Side-chain preferences of a minibinder against a PPOX class F420-dependent oxidoreductase

The binder covered a surface of strands, loops and short helical segments on a PPOX class F420-dependent oxidoreductase from the Terrabacteria group. The starting design, 88 residues long, faced it with two helices. All structures and binding changes described here were computed rather than observed in experiments.

Target sequence: MTSIPASHRLLLDAQVGVLATVSATGAPQATALWFLFDEADGAVRFSLNTARQKTKNLRTRPEASFLVLDPANPYRTIELRGSVEVAPDDDYAFAAQVGAKYGGVDLRTMDQPGETRVVATLRPRKVLTWGE

Starting binder: DKEIRKKIFELQFKVNYLLDIIQDNFADDDKVGIKLAATLYRFLLQLIDLMENGNYEEKVKYYKIINKEFREFKKEFDKELEEELRRQ

Predicted complex (target, then binder):
């Protein structure tokens, strides 16, 4: 797996990043979202609601790009490209790990009735950095 | 101090949730959806900055202001979403 350069590692502690997914028609779509970087395996993971378009996109076209900019210097960026694996998180175990990063927010209480969560795992095949 | 940080993140989640709802339900070139998203991104940027740069008193003060503005905006958002869903 491609490693995260030490020069840009702290960008992965940011509050939000941008995930780009590809719709069934081939159109790219990008949104801001919460994320969790796992230093042990080098993956970035997202707690996604099953009802969202981005989740549907990833289920049919797993290629994605994930970008974080430094708000103090937006020319300083890190981008992770790779294929995303989607797995169930029906018991919200992964969502709780995300909530811990964000002040202990309980994602189960924030979702609408009937919605469930998945964990989307991006293991980078390519890491691109700008600005040093 | 933990409690105000959690409230700010909860509001950030609510903003992100509505941005996702726009993506799910409005066409990319829909002017109403674009306008709603612009306001939501402004809320998101304010909340991120407050978390990064606000001291405790600033967090308490500006959370209350932003949350009040968000609640008023949410009324407009819900009306526009309801109208959009009826058209579908």
């Amino acid at each position: 797996m491609t490693s995260i350069p030490a020069s840009h590692r702290l960008l992965l502690d940011a509050q939000v990043g941008v995930l780009a997914t590809v719709s069934a028609t081939g159109a790219p779509q990008a949104t801001a979202l919460w994320f969790l970087f796992d230093e042990a395996d080098g993956a970035v993971r997202f707690s996604l609601n099953t009802a969202r378009q981005k989740t549907k996109n990833l289920r049919t076209r797993p290629e994605a790009s994930f970008l974080v900019l430094d708000p103090a210097n937006p020319y300083r960026t890190i981008e992770l490209r790779g294929s995303v694996e989607v797995a169930p998180d029906d018991d919200y175990a992964f969502a709780a790990q995300v909530g811990a990063k964000y002040g202990g927010v309980d994602l189960r209480t924030m979702d609408q009735p009937g919605e469930t969560r998945v964990v989307a795992t991006l293991r980078p095949r390519k890491v691109l950095t700008w600005g040093e | 101090d933990k409690e105000i940080r959690k409230k700010i993140f909860e509001l950030q989640f609510k903003v992100n949730y509505l941005l996702d709802i726009i993506q799910d339900n409005f066409a990319d070139d829909d002017k109403v959806g674009i306008k709603l998203a612009a306001t939501l991104y402004r809320f998101l940027l304010q909340l991120i900055d407050l978390m990064e740069n606000g001291n405790y008193e600033e967090k308490v003060k500006y959370y209350k202001i932003i949350n009040k503005e968000f609640r008023e905006f949410k009324k407009e958002f819900d009306k526009e979403l309801e109208e959009e869903l009826r058209r579908q």

The binder's first helix supplied the contacts from positions 6 to 24, and its second helix those from position 41 onward. Each step altered the incumbent, meaning the best design up to that point, and was compared with it. All substitutions refer to the binder.

The first step modeled p.Asp20Asn, which appeared to impair binding severely. Asp20 had rested against target Arg52 and formed a salt bridge with target Lys54, whereas the variant had no reliable bound arrangement. Asparagine is similar in size but neutral, suggesting that this basic patch needed the negative charge.

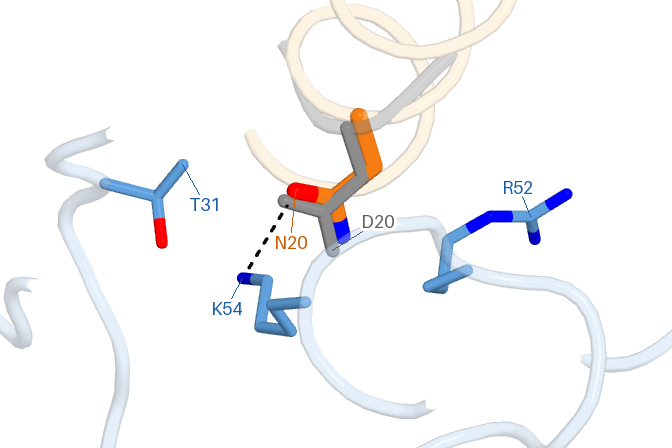
The p.Asp20Asn site near target Thr31, Arg52 and Lys54, with the old side chain gray, the new one orange and target residues blue. The close-ups each come from a single predicted structure, whose polar contacts are dashed; the text follows the consensus of the predictions, so the two can differ.

A variant combining p.Glu10Gln and p.Ile48Gln was expected to bind far less tightly than the incumbent. Glu10 had touched target Val105 and Met110, while Ile48 had packed against target Gln15 and Val16. The variant could not be placed with confidence, and either the lost charge or the lost hydrophobic surface might have been responsible.

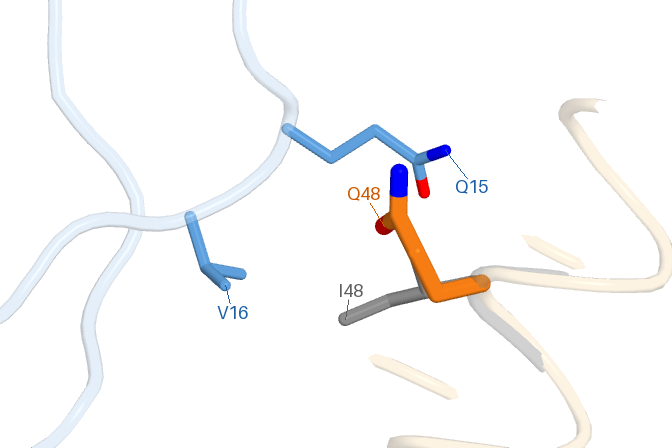
The p.Ile48Gln variant overlaid on the earlier pose, beside target Gln15 and Val16.

Against the target, the p.Leu44Ala variant performed much worse in the prediction. Leu44 had only grazed target Ala32, so its direct contacts did not explain why no dependable complex emerged. The leucine may have helped support the binder's own helices.

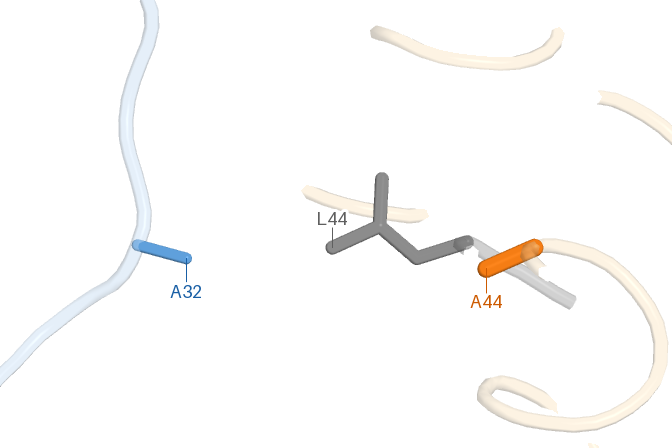
The p.Leu44Ala site beside target Ala32.

In the model, p.Phe9Tyr appeared to leave the binder better at binding, and it was carried forward. Phe9 had lain against target Gln15, Trp34, Tyr102 and Gly103, and tyrosine kept the last three contacts. Its hydroxyl may have suited the partly polar loop, although no new hydrogen bond accounted for the gain.

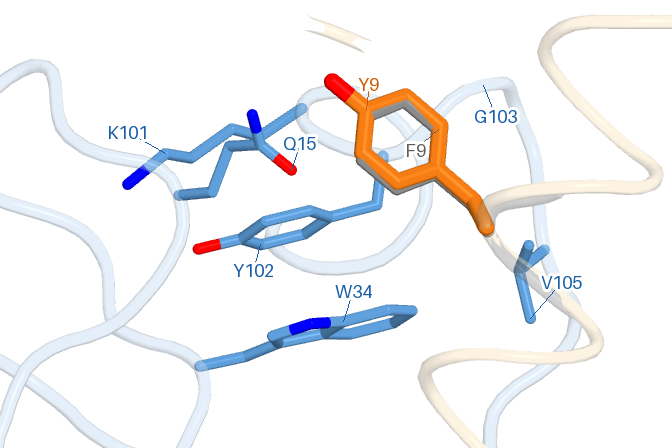
The p.Phe9Tyr site among target Gln15, Trp34, Tyr102 and Gly103.

For p.Met51Asn, the computed verdict was weaker binding than the incumbent's. Met51 had leaned on target Gln15, but the shorter asparagine made no lasting contact. Binder Gln12 also lost its hydrogen bond to target Trp34, suggesting that the disturbance spread to the first helix.

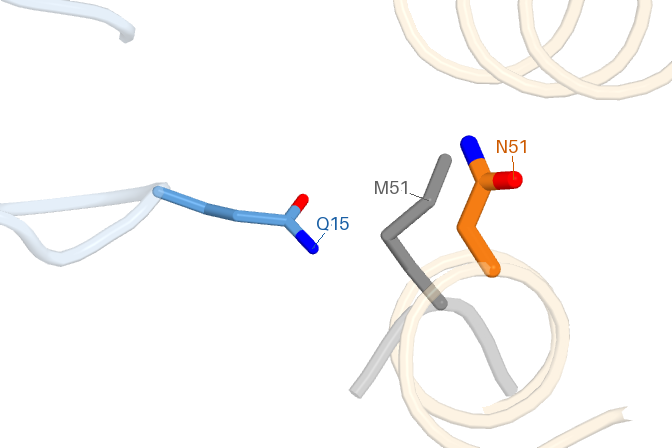
The p.Met51Asn site beside target Gln15.

According to the model, p.Ile48Met likely diminished binding. Like isoleucine, methionine packed against target Gln15 and Val16 and kept a backbone hydrogen bond to Gln15. However, binder Glu52 lost its own hydrogen bond to Gln15, perhaps because the flexible methionine positioned the second helix less precisely.

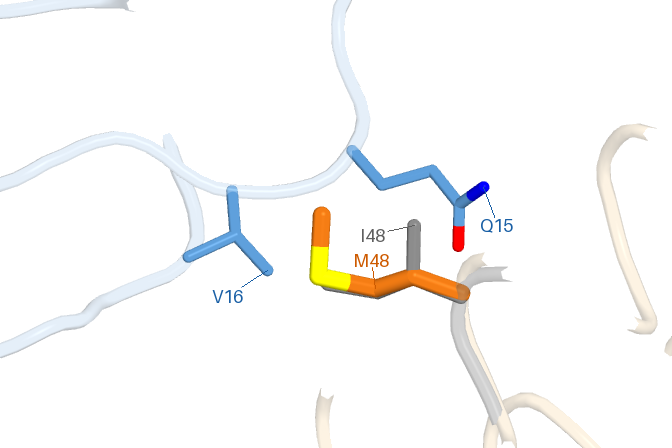
The p.Ile48Met site beside target Gln15 and Val16.

The next step modeled p.Phe13Met with p.Glu52Asp, and the pair appeared to enhance binding. Met13 covered the same hydrophobic patch as phenylalanine, formed by target Trp34, Val105, Leu107 and Met110. Asp52 retained the hydrogen bond to target Gln15. The unchanged partners did not explain the gain, and neither substitution could be credited alone. Both entered the incumbent, alongside Tyr9.

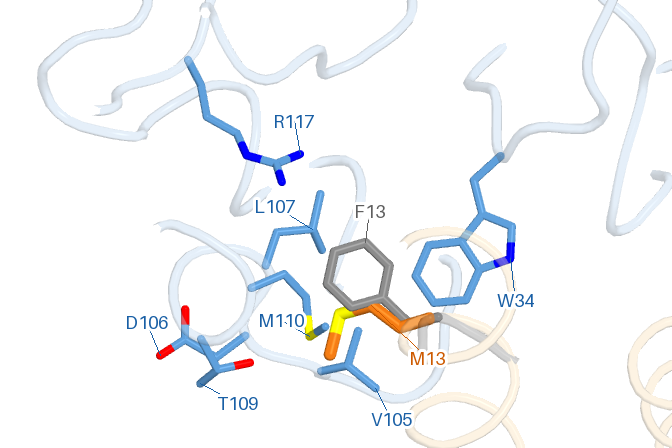
The p.Phe13Met site among target Trp34, Val105, Leu107 and Met110.

The p.Tyr9Arg variant was predicted to bind much less tightly. In the incumbent, Tyr9 lay against target Trp34, Tyr102 and Gly103 and also reached Gln15; with arginine, the binder's placement became uncertain. A flexible, charged chain was probably a poor replacement for a ring among these aromatic residues.

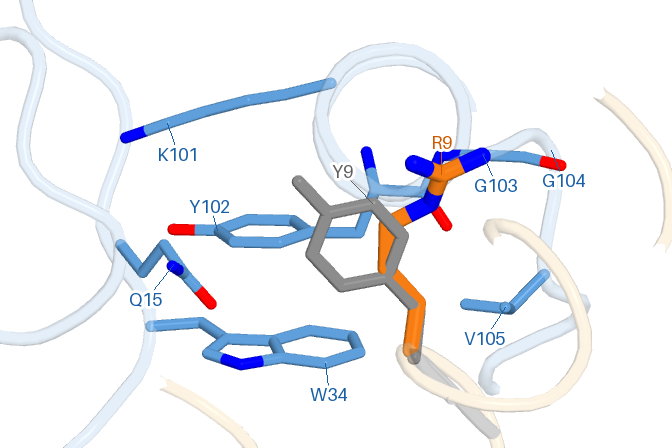
The p.Tyr9Arg variant overlaid on the earlier pose, near target Trp34, Tyr102 and Gly103.

The p.Tyr9Ala variant also performed worse than the incumbent in the calculation, though less drastically. Alanine retained only the contact with target Tyr102. Taken together, the variants at this position suggested that a ring filled the site best and that leaving it underfilled cost less than inserting arginine.

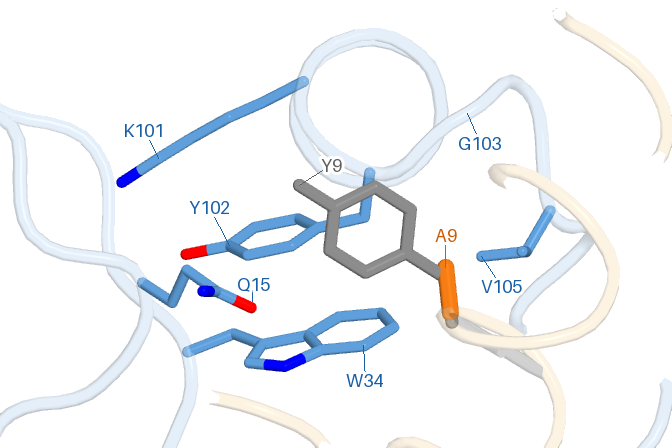
The p.Tyr9Ala site among target Trp34, Tyr102 and Gly103.

In the model, p.Met13Glu left the binder far worse at binding. The binder adopted a different pose, in which Glu13 formed a salt bridge with target Arg52 and kept only Met110 of methionine's partners. The hydrophobic patch probably could not accommodate a carboxylate, and the new ion pair did not compensate.

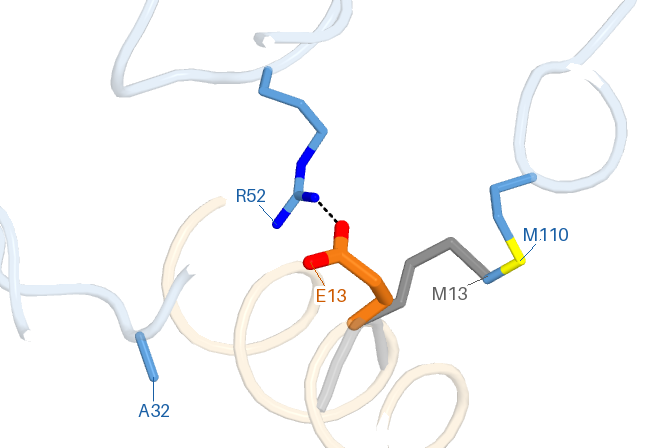
The p.Met13Glu site near target Ala32, Arg52 and Met110, with the old binder overlaid on the new pose.

The prediction for p.Met13Ile was greatly weakened binding. Isoleucine still touched target Trp34, Leu107 and Met110 but missed Val105, a modest contact change for so large a penalty. Hydrophobicity alone appeared insufficient: phenylalanine and methionine both reach farther than isoleucine, and neither branches next to the backbone.

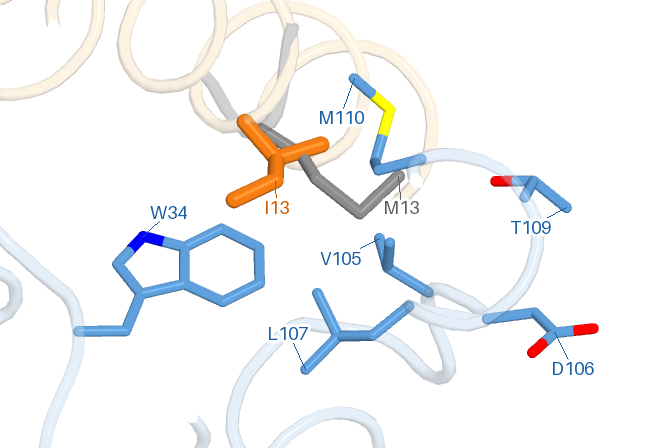
The p.Met13Ile site among target Trp34, Val105, Leu107 and Met110.

By the model's account, p.Met51Ser likely reduced binding sharply. Where methionine had packed against target Gln15, serine gave no trustworthy complex. Together with the milder loss for asparagine, this suggested that position 51 needed a long, nonpolar side chain.

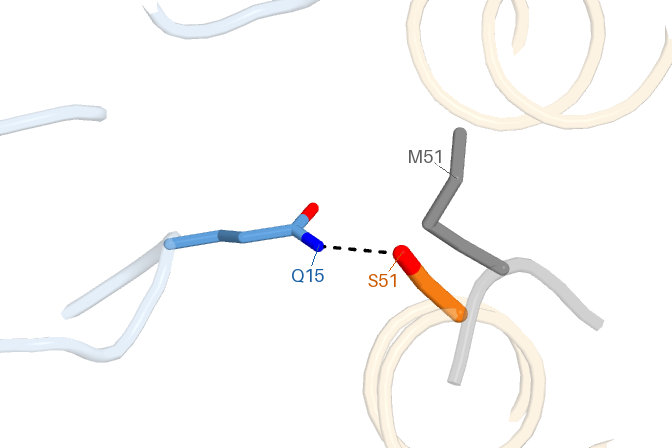
The p.Met51Ser site beside target Gln15.

Modeled together, p.Glu10Ser and p.Tyr41Lys appeared to impair binding heavily. Glu10 had contacted target Val105, and Tyr41 had only brushed target Thr31 and Ala32. The variant found no convincing position on the target. Both substitutions made the binder more positive, possibly a drawback against a surface bearing basic residues, but their effects could not be separated.

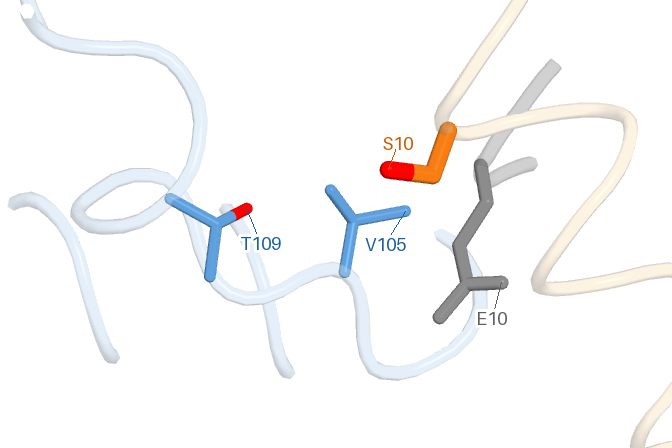
The p.Glu10Ser site near target Val105 and Thr109.

A variant carrying p.Gln12Leu and p.Asp52His was expected to bind far more weakly than the incumbent. Gln12 had hydrogen-bonded to target Gln15 and Trp34, and Asp52 to Gln15; the variant's binding mode was left unresolved. Leucine's side chain cannot form such bonds and histidine has a different geometry, so either could have disrupted this polar network.

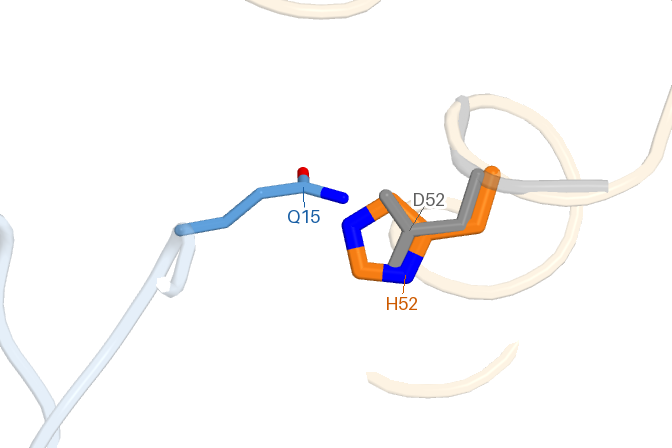
The p.Asp52His variant overlaid on the earlier pose, beside target Gln15.

Against the target, p.Asp52Gln performed much worse in the computation. Gln52 touched target Pro71 instead of hydrogen-bonding to Gln15. Elsewhere, binder Met13 lost target Val105 and Leu107, and binder Lys14 lost target Met110. Because glutamate, of similar length, had made the bond, the missing charge was a likelier cause than size.

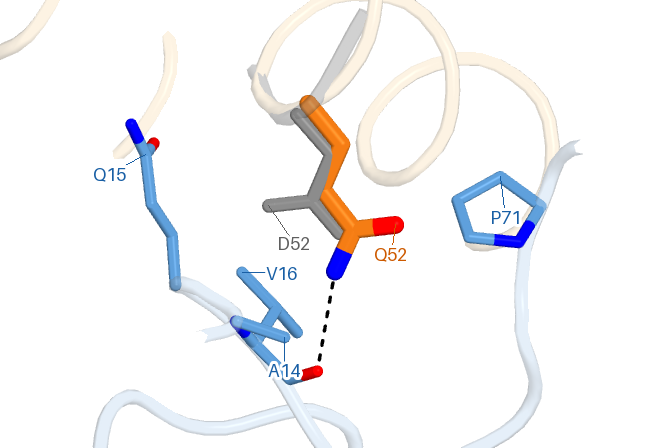
The p.Asp52Gln site near target Gln15 and Pro71, with the old binder overlaid on the new pose.

In the model, p.Asn16Leu made the binder better at binding, and it joined the incumbent. Asn16 had made only glancing contact with target Ala32 and Trp34, whereas leucine packed against both and against Leu33. Replacing an underused polar group with a hydrophobic one probably buried more of this largely nonpolar surface.

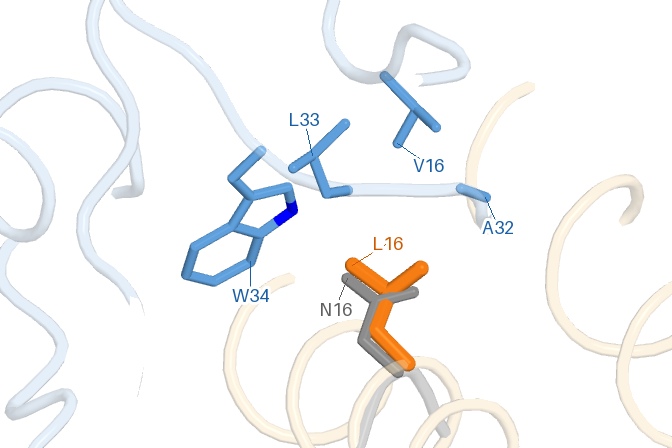
The p.Asn16Leu site beside target Ala32, Leu33 and Trp34.

For p.Gln12His combined with p.Ile48Tyr, the predicted outcome was much weaker binding. His12 still touched target Trp34 but lacked both of glutamine's hydrogen bonds. Tyr48 still touched target Gln15 but lost the backbone hydrogen bond to it and the contact with Val16. Binder Leu44 also lost target Val16, and binder Gln23 exchanged contact with target Gln53 for a hydrogen bond to the backbone of target Ala30. Either ring may have been too bulky for its site.

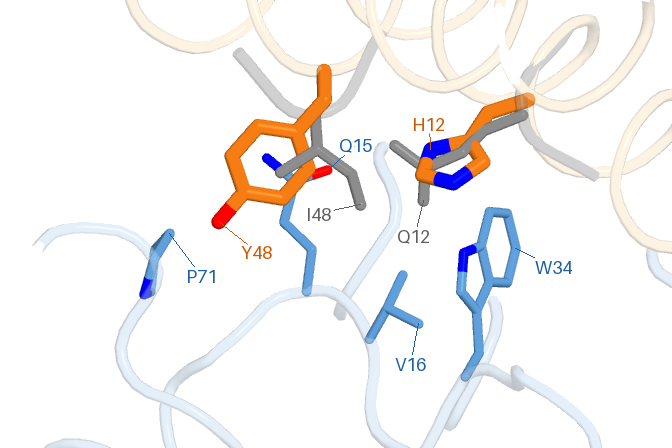
The p.Gln12His and p.Ile48Tyr sites near target Gln15, Val16, Trp34 and Pro71.

The best design overall carried p.Phe9Tyr, p.Phe13Met, p.Asn16Leu and p.Glu52Asp. It was predicted to bind far better than the starting design, with a confidently modeled interface.

Final binder: DKEIRKKIYELQMKVLYLLDIIQDNFADDDKVGIKLAATLYRFLLQLIDLMDNGNYEEKVKYYKIINKEFREFKKEFDKELEEELRRQ

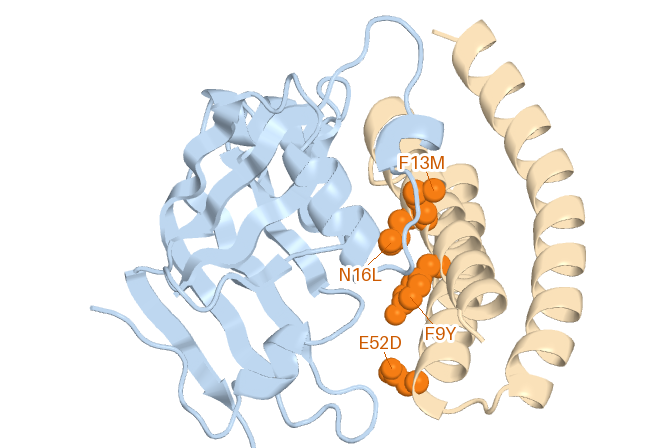
The final complex, with the target pale blue, the binder pale orange and side chains that differ from the start as orange spheres.

Overall, the predictions favored a binder that surrounded target Trp34 with well-fitted, largely nonpolar side chains. These were an aromatic ring at position 9, preferably tyrosine, against target Tyr102 and Gly103; a long hydrophobic residue such as methionine at 13, reaching target Val105, Leu107 and Met110; and leucine at 16, over target Ala32 and Leu33. On the second helix, they favored keeping Leu44, Ile48 and Met51 near target Gln15 and Val16.

The favored polar contacts were an acid at 52, hydrogen-bonded to target Gln15, and Asp20, paired with target Lys54. Binder Gln12 bridged target Gln15 and Trp34 but was never changed alone, and binder Asp24 paired with target Arg52 but was not varied. The changes to avoid, according to the predictions, were neutralizing position 20 or 52, placing arginine at 9 or glutamate or isoleucine at 13, swapping isoleucine for methionine at 48, and shortening the side chains at 9, 44 or 51.